The target is a DUF1971 domain-containing protein.

Target sequence: MNKFLSRMEKDLVCYKKMPLWSGRVPDGFKCKHNTKVGTWAKLEIYKGSLDFAFLTDKGEITEQFTFTKENQPPFIEPQKWHKIVSCSDDIECQLSFYHKEKAEPQQ

Starting binder: QKLYKFSEKEREKFLKERGINFSPEALKLYYKDLSENQKIMFKRFIKGYKKIKKGEEITKKELEALDYFGPKGQSEEALKELEKEL

Here is the predicted structure of the unmutated complex.
Amino acid sequence: MNKFLSRMEKDLVCYKKMPLWSGRVPDGFKCKHNTKVGTWAKLEIYKGSLDFAFLTDKGEITEQFTFTKENQPPFIEPQKWHKIVSCSDDIECQLSFYHKEKAEPQQ
Amino acid sequence: QKLYKFSEKEREKFLKERGINFSPEALKLYYKDLSENQKIMFKRFIKGYKKIKKGEEITKKELEALDYFGPKGQSEEALKELEKEL
């Protein structure tokens, strides 16, 4: 069962959007990385295609997908190792981060 | 030049909400891809991050760098490894 989607009844709140990537993605995202505990990521694809892989701790590919505007990546769950394998030259996409809390504590 | 200090709650939130856990190799490649202006701003991010961890005041430019880079570059291991080369 693929649990990469964080679509189950969760109160995810976007707290950061990165600038749009156009024509390429930064090379750091093509190497193994994840998010810390409590951080979900969403990569939205507006144009082109993007090959994406989930990884083991050692960097071995466990699953690989091709995402497009019509086949969007799911929310990436905290701590899941992954990388962007490649993307098309016409890629346009944006990475955003979410946390589960309702907001900063304010009384 | 105004200085900023995070409240304890803001500091905890910032340290907890580090979004991206780059491996050391990934962070080095990410830094290498930055423009010269972005590399200058990333060095401010490192300085601001260290100050936030110590509870020290930061400059407006450091605050802007923290906001821009916070989710992308807060793996402490990777930051330490990158800093050795800066």

Nothing here is measured: all structures and effects on binding are a model's predictions.

## Trial 1: S23A/D33N

Binder S23 hydrogen-bonds to the backbone of target K32. Binder D33 forms a salt bridge with target R24 and hydrogen-bonds to the backbone of target D27, despite their like charges. Against the parent sequence, S23A/D33N is predicted to give a far poorer binder. No reliable binding mode emerges. Losing either the hydroxyl or the charge could be responsible.

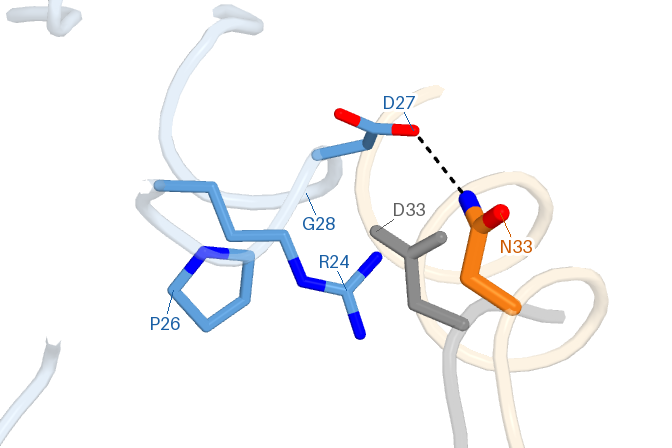
D33N near target R24, P26, D27 and G28, with the old side chain gray, the new one orange and target residues blue. Throughout, dashed lines are the polar contacts of just the one model drawn; the text goes by what most predictions agree on, which may be fewer bonds.

## Trial 2: A26L

A26, in the binder's second helix, rests against target C31. The computed verdict on A26L is strongly detrimental. The binder can no longer be placed with confidence, suggesting too little room for leucine.

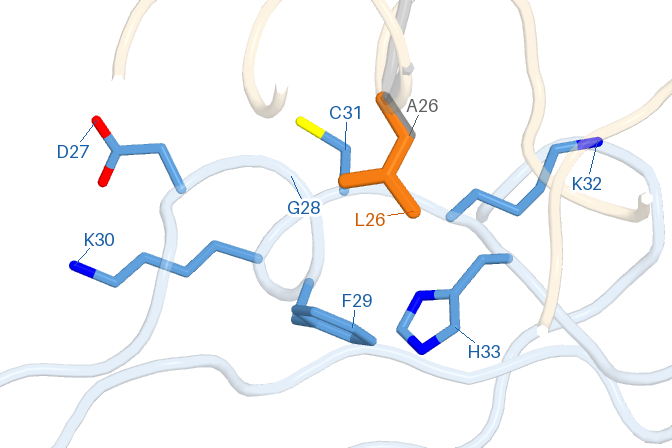
A26L overlaid on the parent's pose, beside target residues D27 through H33.

## Trial 3: R18D/F22N

Binder loop residue R18 grazes target K36 and T39, while F22, in the binder's strand, nestles against target G28, F29 and H33. R18D/F22N sharply weakens predicted binding, and the docking becomes uncertain. Lost aromatic packing is a plausible cause, though the charge reversal may contribute.

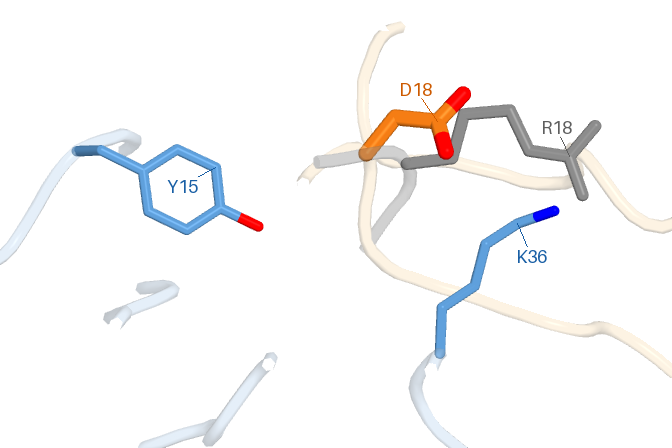
R18D with target Y15 and K36.

## Trial 4: S23D

This mutation replaces only the binder serine that bonds to the backbone of target K32. S23D is expected to leave a much poorer binder, with no dependable placement. Aspartate is larger, charged and unable to donate a hydrogen bond as serine does, so it probably suits this backbone site badly.

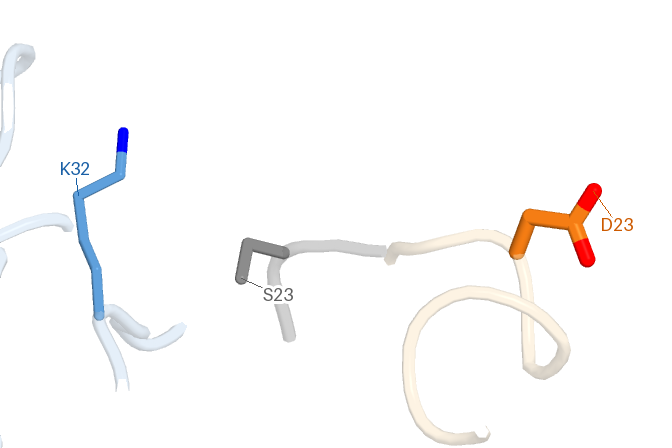
S23D superimposed on the parent's pose, beside target K32.

## Trial 5: K13R/D33T

K13, in the binder's first helix, just reaches target E104, and binder D33 engages target R24 and D27. The model judges K13R/D33T highly detrimental and finds no convincing complex. Since K13R conserves charge at a marginal contact, the lost salt bridge is the likelier cause, although neither mutation is isolated.

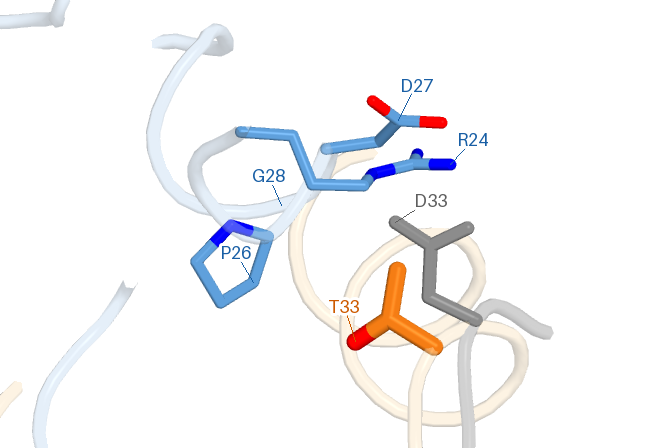
D33T with target R24, P26, D27 and G28.

## Trial 6: K16R/L29A

Binder K16, in the first helix, brushes target K36 and V37, while binder L29, in the second, leans on target D27. K16R/L29A improves predicted binding and becomes the parent sequence. R16 makes no lasting target contact, and A29 still meets D27. A smaller hydrophobic group may sit more comfortably beside that acid, but either mutation could supply the gain.

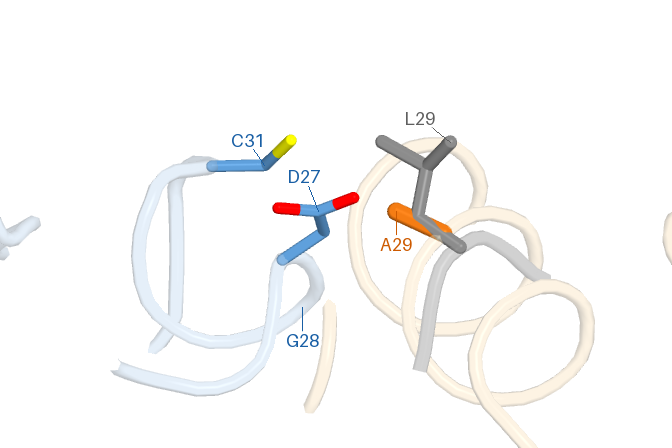
L29A with target D27, G28 and C31.

## Trial 7: N21M/A29E

Binder strand residue N21 pairs backbones with target N34 and makes a further hydrogen bond to it. Binder A29 adjoins target D27. Relative to the parent sequence, N21M/A29E is predicted to bind far worse, and its position on the target is unresolved. Methionine lacks asparagine's polar amide, and glutamate may repel D27.

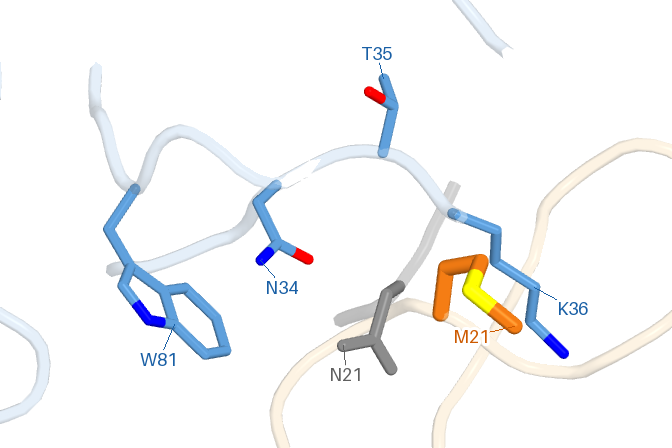
N21M overlaid on the parent's pose, with target N34, T35, K36 and W81.

## Trial 8: F22N/S23D/A29G/D33N

These binder positions span much of the interface: F22 meets target G28, F29 and H33, S23 bonds to target K32, A29 touches target D27, and D33 pairs with target R24. The combination is computed to be severely detrimental, leaving no trustworthy arrangement. S23D was already damaging alone, so the share of the other mutations is unknown.

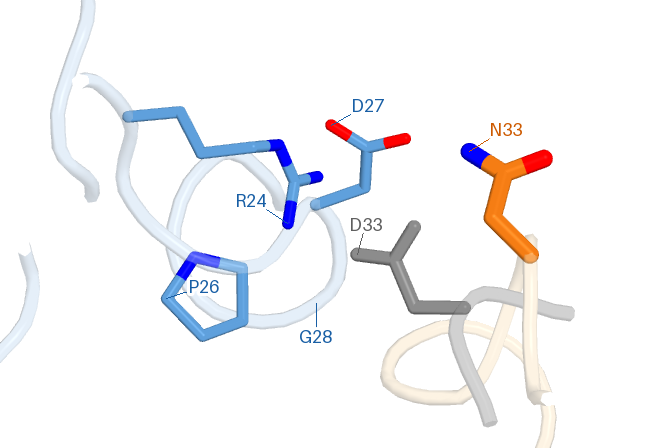
D33N superimposed on the parent's pose, with target R24, P26, D27 and G28.

## Trial 9: R11K/G19A/P71A/Q74L

In the binder's loops, G19 hydrogen-bonds through its backbone to target K36 and T39, while P71 and Q74 skim target K16 and K36, respectively. Binder helix residue R11 has no stable target contact. R11K/G19A/P71A/Q74L strengthens modelled binding and is carried forward.

A19 keeps the K36 bond and now lies against target T39 and F97, and A71 settles on target K16 and F97. Binder K11 and L74 make no persistent contact, and binder R18 loses its packing with target H99. Methyl groups fitting around F97 may explain the gain, though no single mutation can be credited.

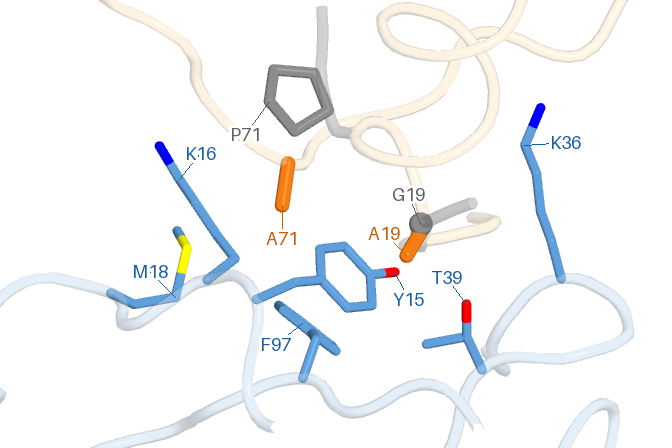
G19A and P71A with target residues including K16, K36, T39 and F97.

## Trial 10: F22L/A26K

Binder F22 covers target G28 and F29, and binder A26 abuts target C31. F22L/A26K is predicted to yield a far poorer binder, with no well-defined docking. Leucine may not replace the ring's flat surface, and lysine may crowd position 26, as A26L appeared to.

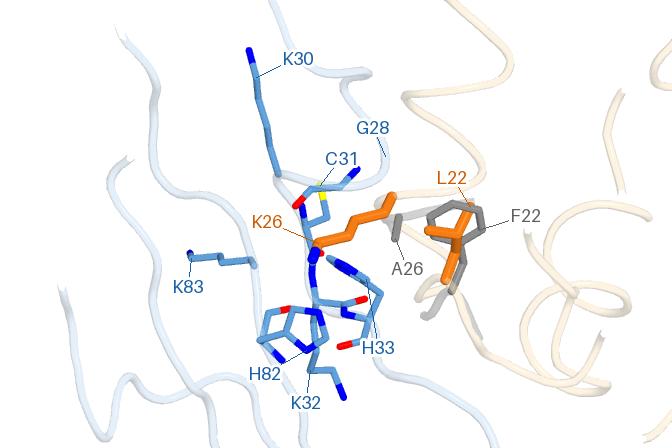
F22L and A26K overlaid on the parent's pose, with target residues including G28, F29, C31 and H33.

## Trial 11: S23E

In the parent sequence, S23 holds target K32 through hydrogen bonds and close packing. The model rates S23E strongly detrimental and cannot place it reliably. Both acids have now fared badly here as single mutations, suggesting a need for a small hydrogen-bond donor despite the neighboring target lysine.

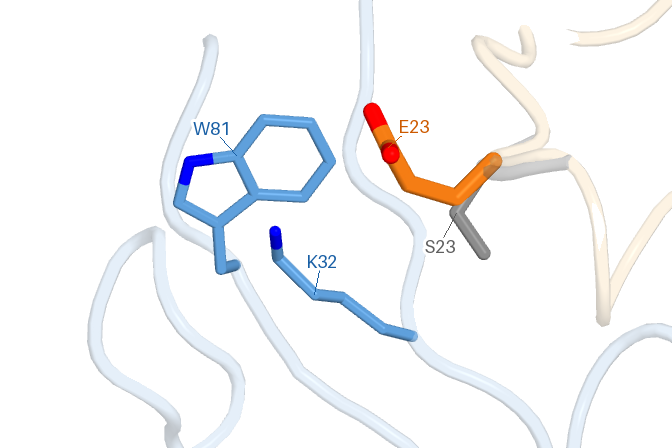
S23E with target K32 and W81.

## Trial 12: E36K

E36, in the binder's third helix, has no sustained contact with the target. E36K has essentially no effect on predicted binding and is not kept. The lysine is equally unengaged, which probably explains why reversing the charge is tolerated.

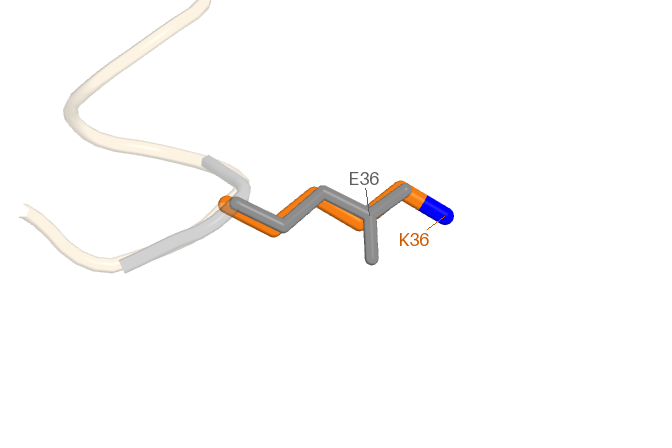
Binder mutation E36K, with no target residue near enough to draw.

## Trial 13: K72I

Binder loop residue K72 lightly touches target M18. K72I is predicted to make a better binder and joins the parent sequence. The isoleucine has no consistent target contact, but binder I20 gains packing with target M18, and binder Y30 with target F29. The benefit may therefore be indirect, through a shift in how the binder sits.

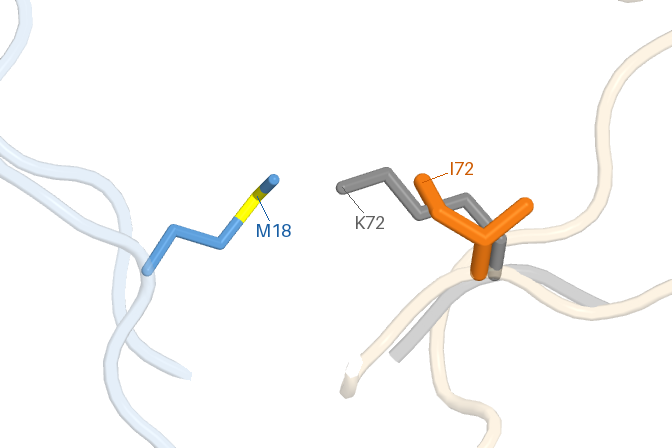
K72I with target M18.

## Trial 14: L15I/A19S/E25I/D33T

Binder L15 and A19 bond through their backbones to target K36, with A19 also touching target F97. In the binder's second helix, E25 meets target C31 and D33 engages target R24 and D27. The computed verdict on these mutations together is heavily detrimental.

I15, S19 and I25 preserve their contacts, and S19 adds a hydrogen bond to target Y15. T33 still touches D27 but loses the salt bridge and hydrogen bond. That loss is the likeliest explanation, consistent with the other variants lacking D33.

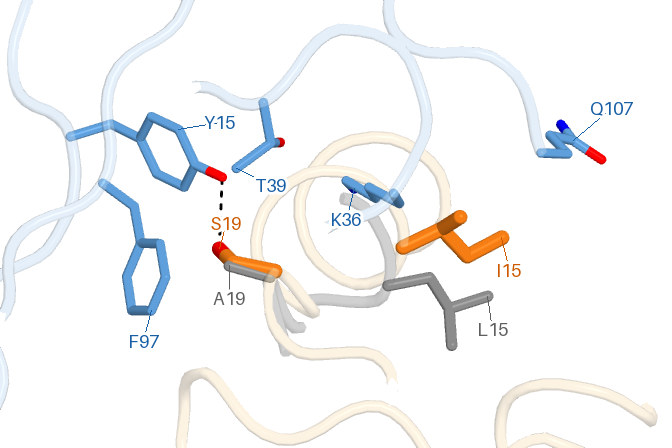
A19S and L15I with target Y15, K36, T39, F97 and Q107.

## Trial 15: E17N

E17, in the binder's first helix, lies against target Y15. E17N leaves predicted binding about the same, so the parent sequence stands. The shorter asparagine only grazes Y15, suggesting that this contact contributes little.

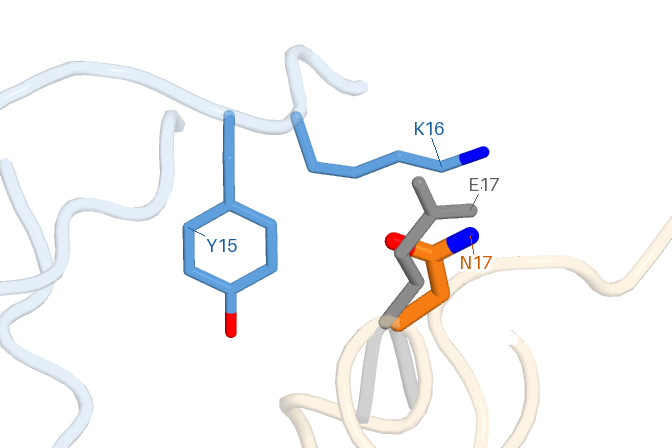
E17N with target Y15 and K16.

## Trial 16: A19Q/F22A

Binder A19 bonds to target K36 and touches target F97, while binder F22 fits against target G28, F29 and H33. A19Q/F22A is expected to bind much more poorly than the parent sequence. No credible complex forms in the model. Removing the ring probably leaves a gap, and glutamine may be too bulky at position 19.

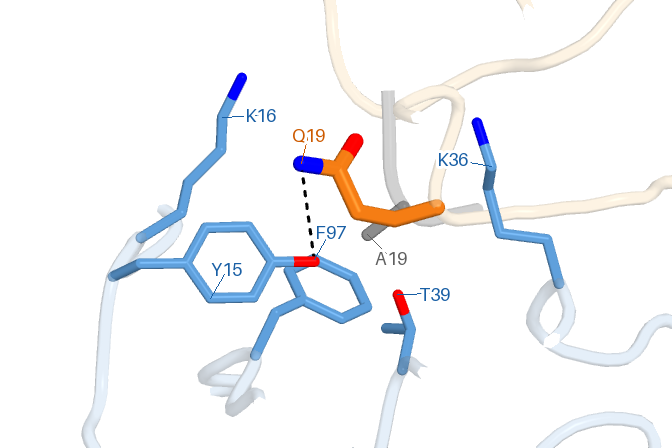
A19Q with target Y15, K16, K36, T39 and F97.

## Trial 17: A19W/I20L

Binder A19 sits by target K36 and F97, and the adjacent strand residue I20 contacts target M18, F29 and F97. The model finds A19W/I20L strongly detrimental. W19 keeps its backbone bond and spreads over target Y15, K36, T39 and F97, but L20 retains only F29. Tryptophan's bulk or leucine's different branching may disrupt packing that matters more than the added contacts.

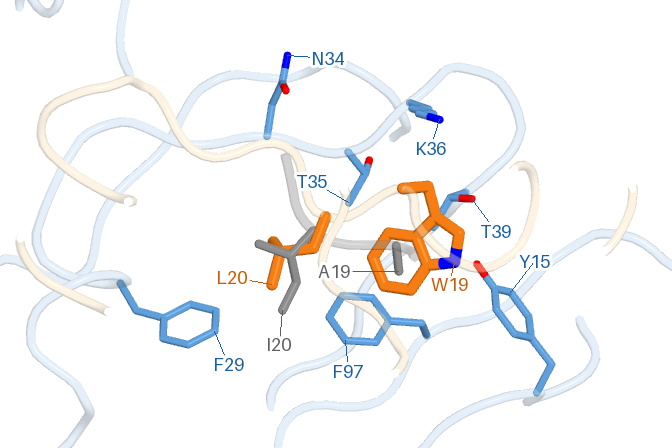
A19W and I20L with target residues including Y15, F29, K36, T39 and F97.

## The resulting design

The best design comes from trial 13 and carries R11K/K16R/G19A/L29A/P71A/K72I/Q74L. It is predicted to bind far better than the starting binder, with a confidently modelled interface.

Final sequence: QKLYKFSEKEKEKFLRERAINFSPEALKAYYKDLSENQKIMFKRFIKGYKKIKKGEEITKKELEALDYFGAIGLSEEALKELEKEL

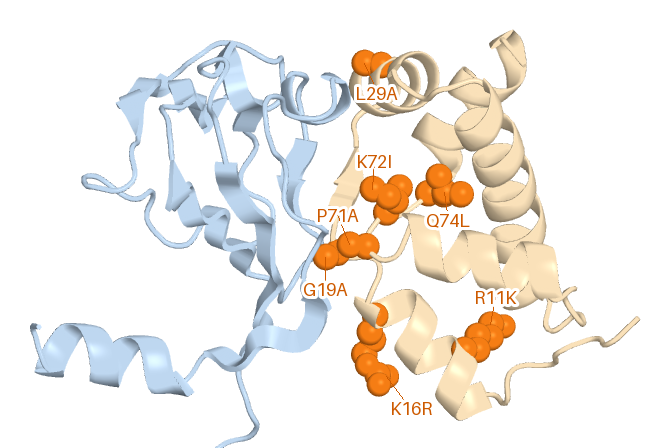
The final complex, with the target pale blue, the binder pale orange and side chains that differ from the start as orange spheres.

The predictions favor a binder whose backbone at positions 19, 21 and 23 pairs with target K36, N34 and K32. Along that stretch, they favor hydrophobic I20 and aromatic F22 around target F29, polar N21, and the small hydroxyl of S23. An acid at binder position 33 complements target R24. Alanine suits binder positions 19 and 71 beside target F97, position 26 beside target C31, and position 29 beside target D27, while isoleucine is preferred to lysine at binder position 72.

The clearest changes to avoid are acids at binder position 23 and leucine at 26, each tested alone. Replacing binder I20, N21, F22 or D33, enlarging A19, or putting an acid at 29 also looks unfavorable, though that evidence comes only from combined mutations.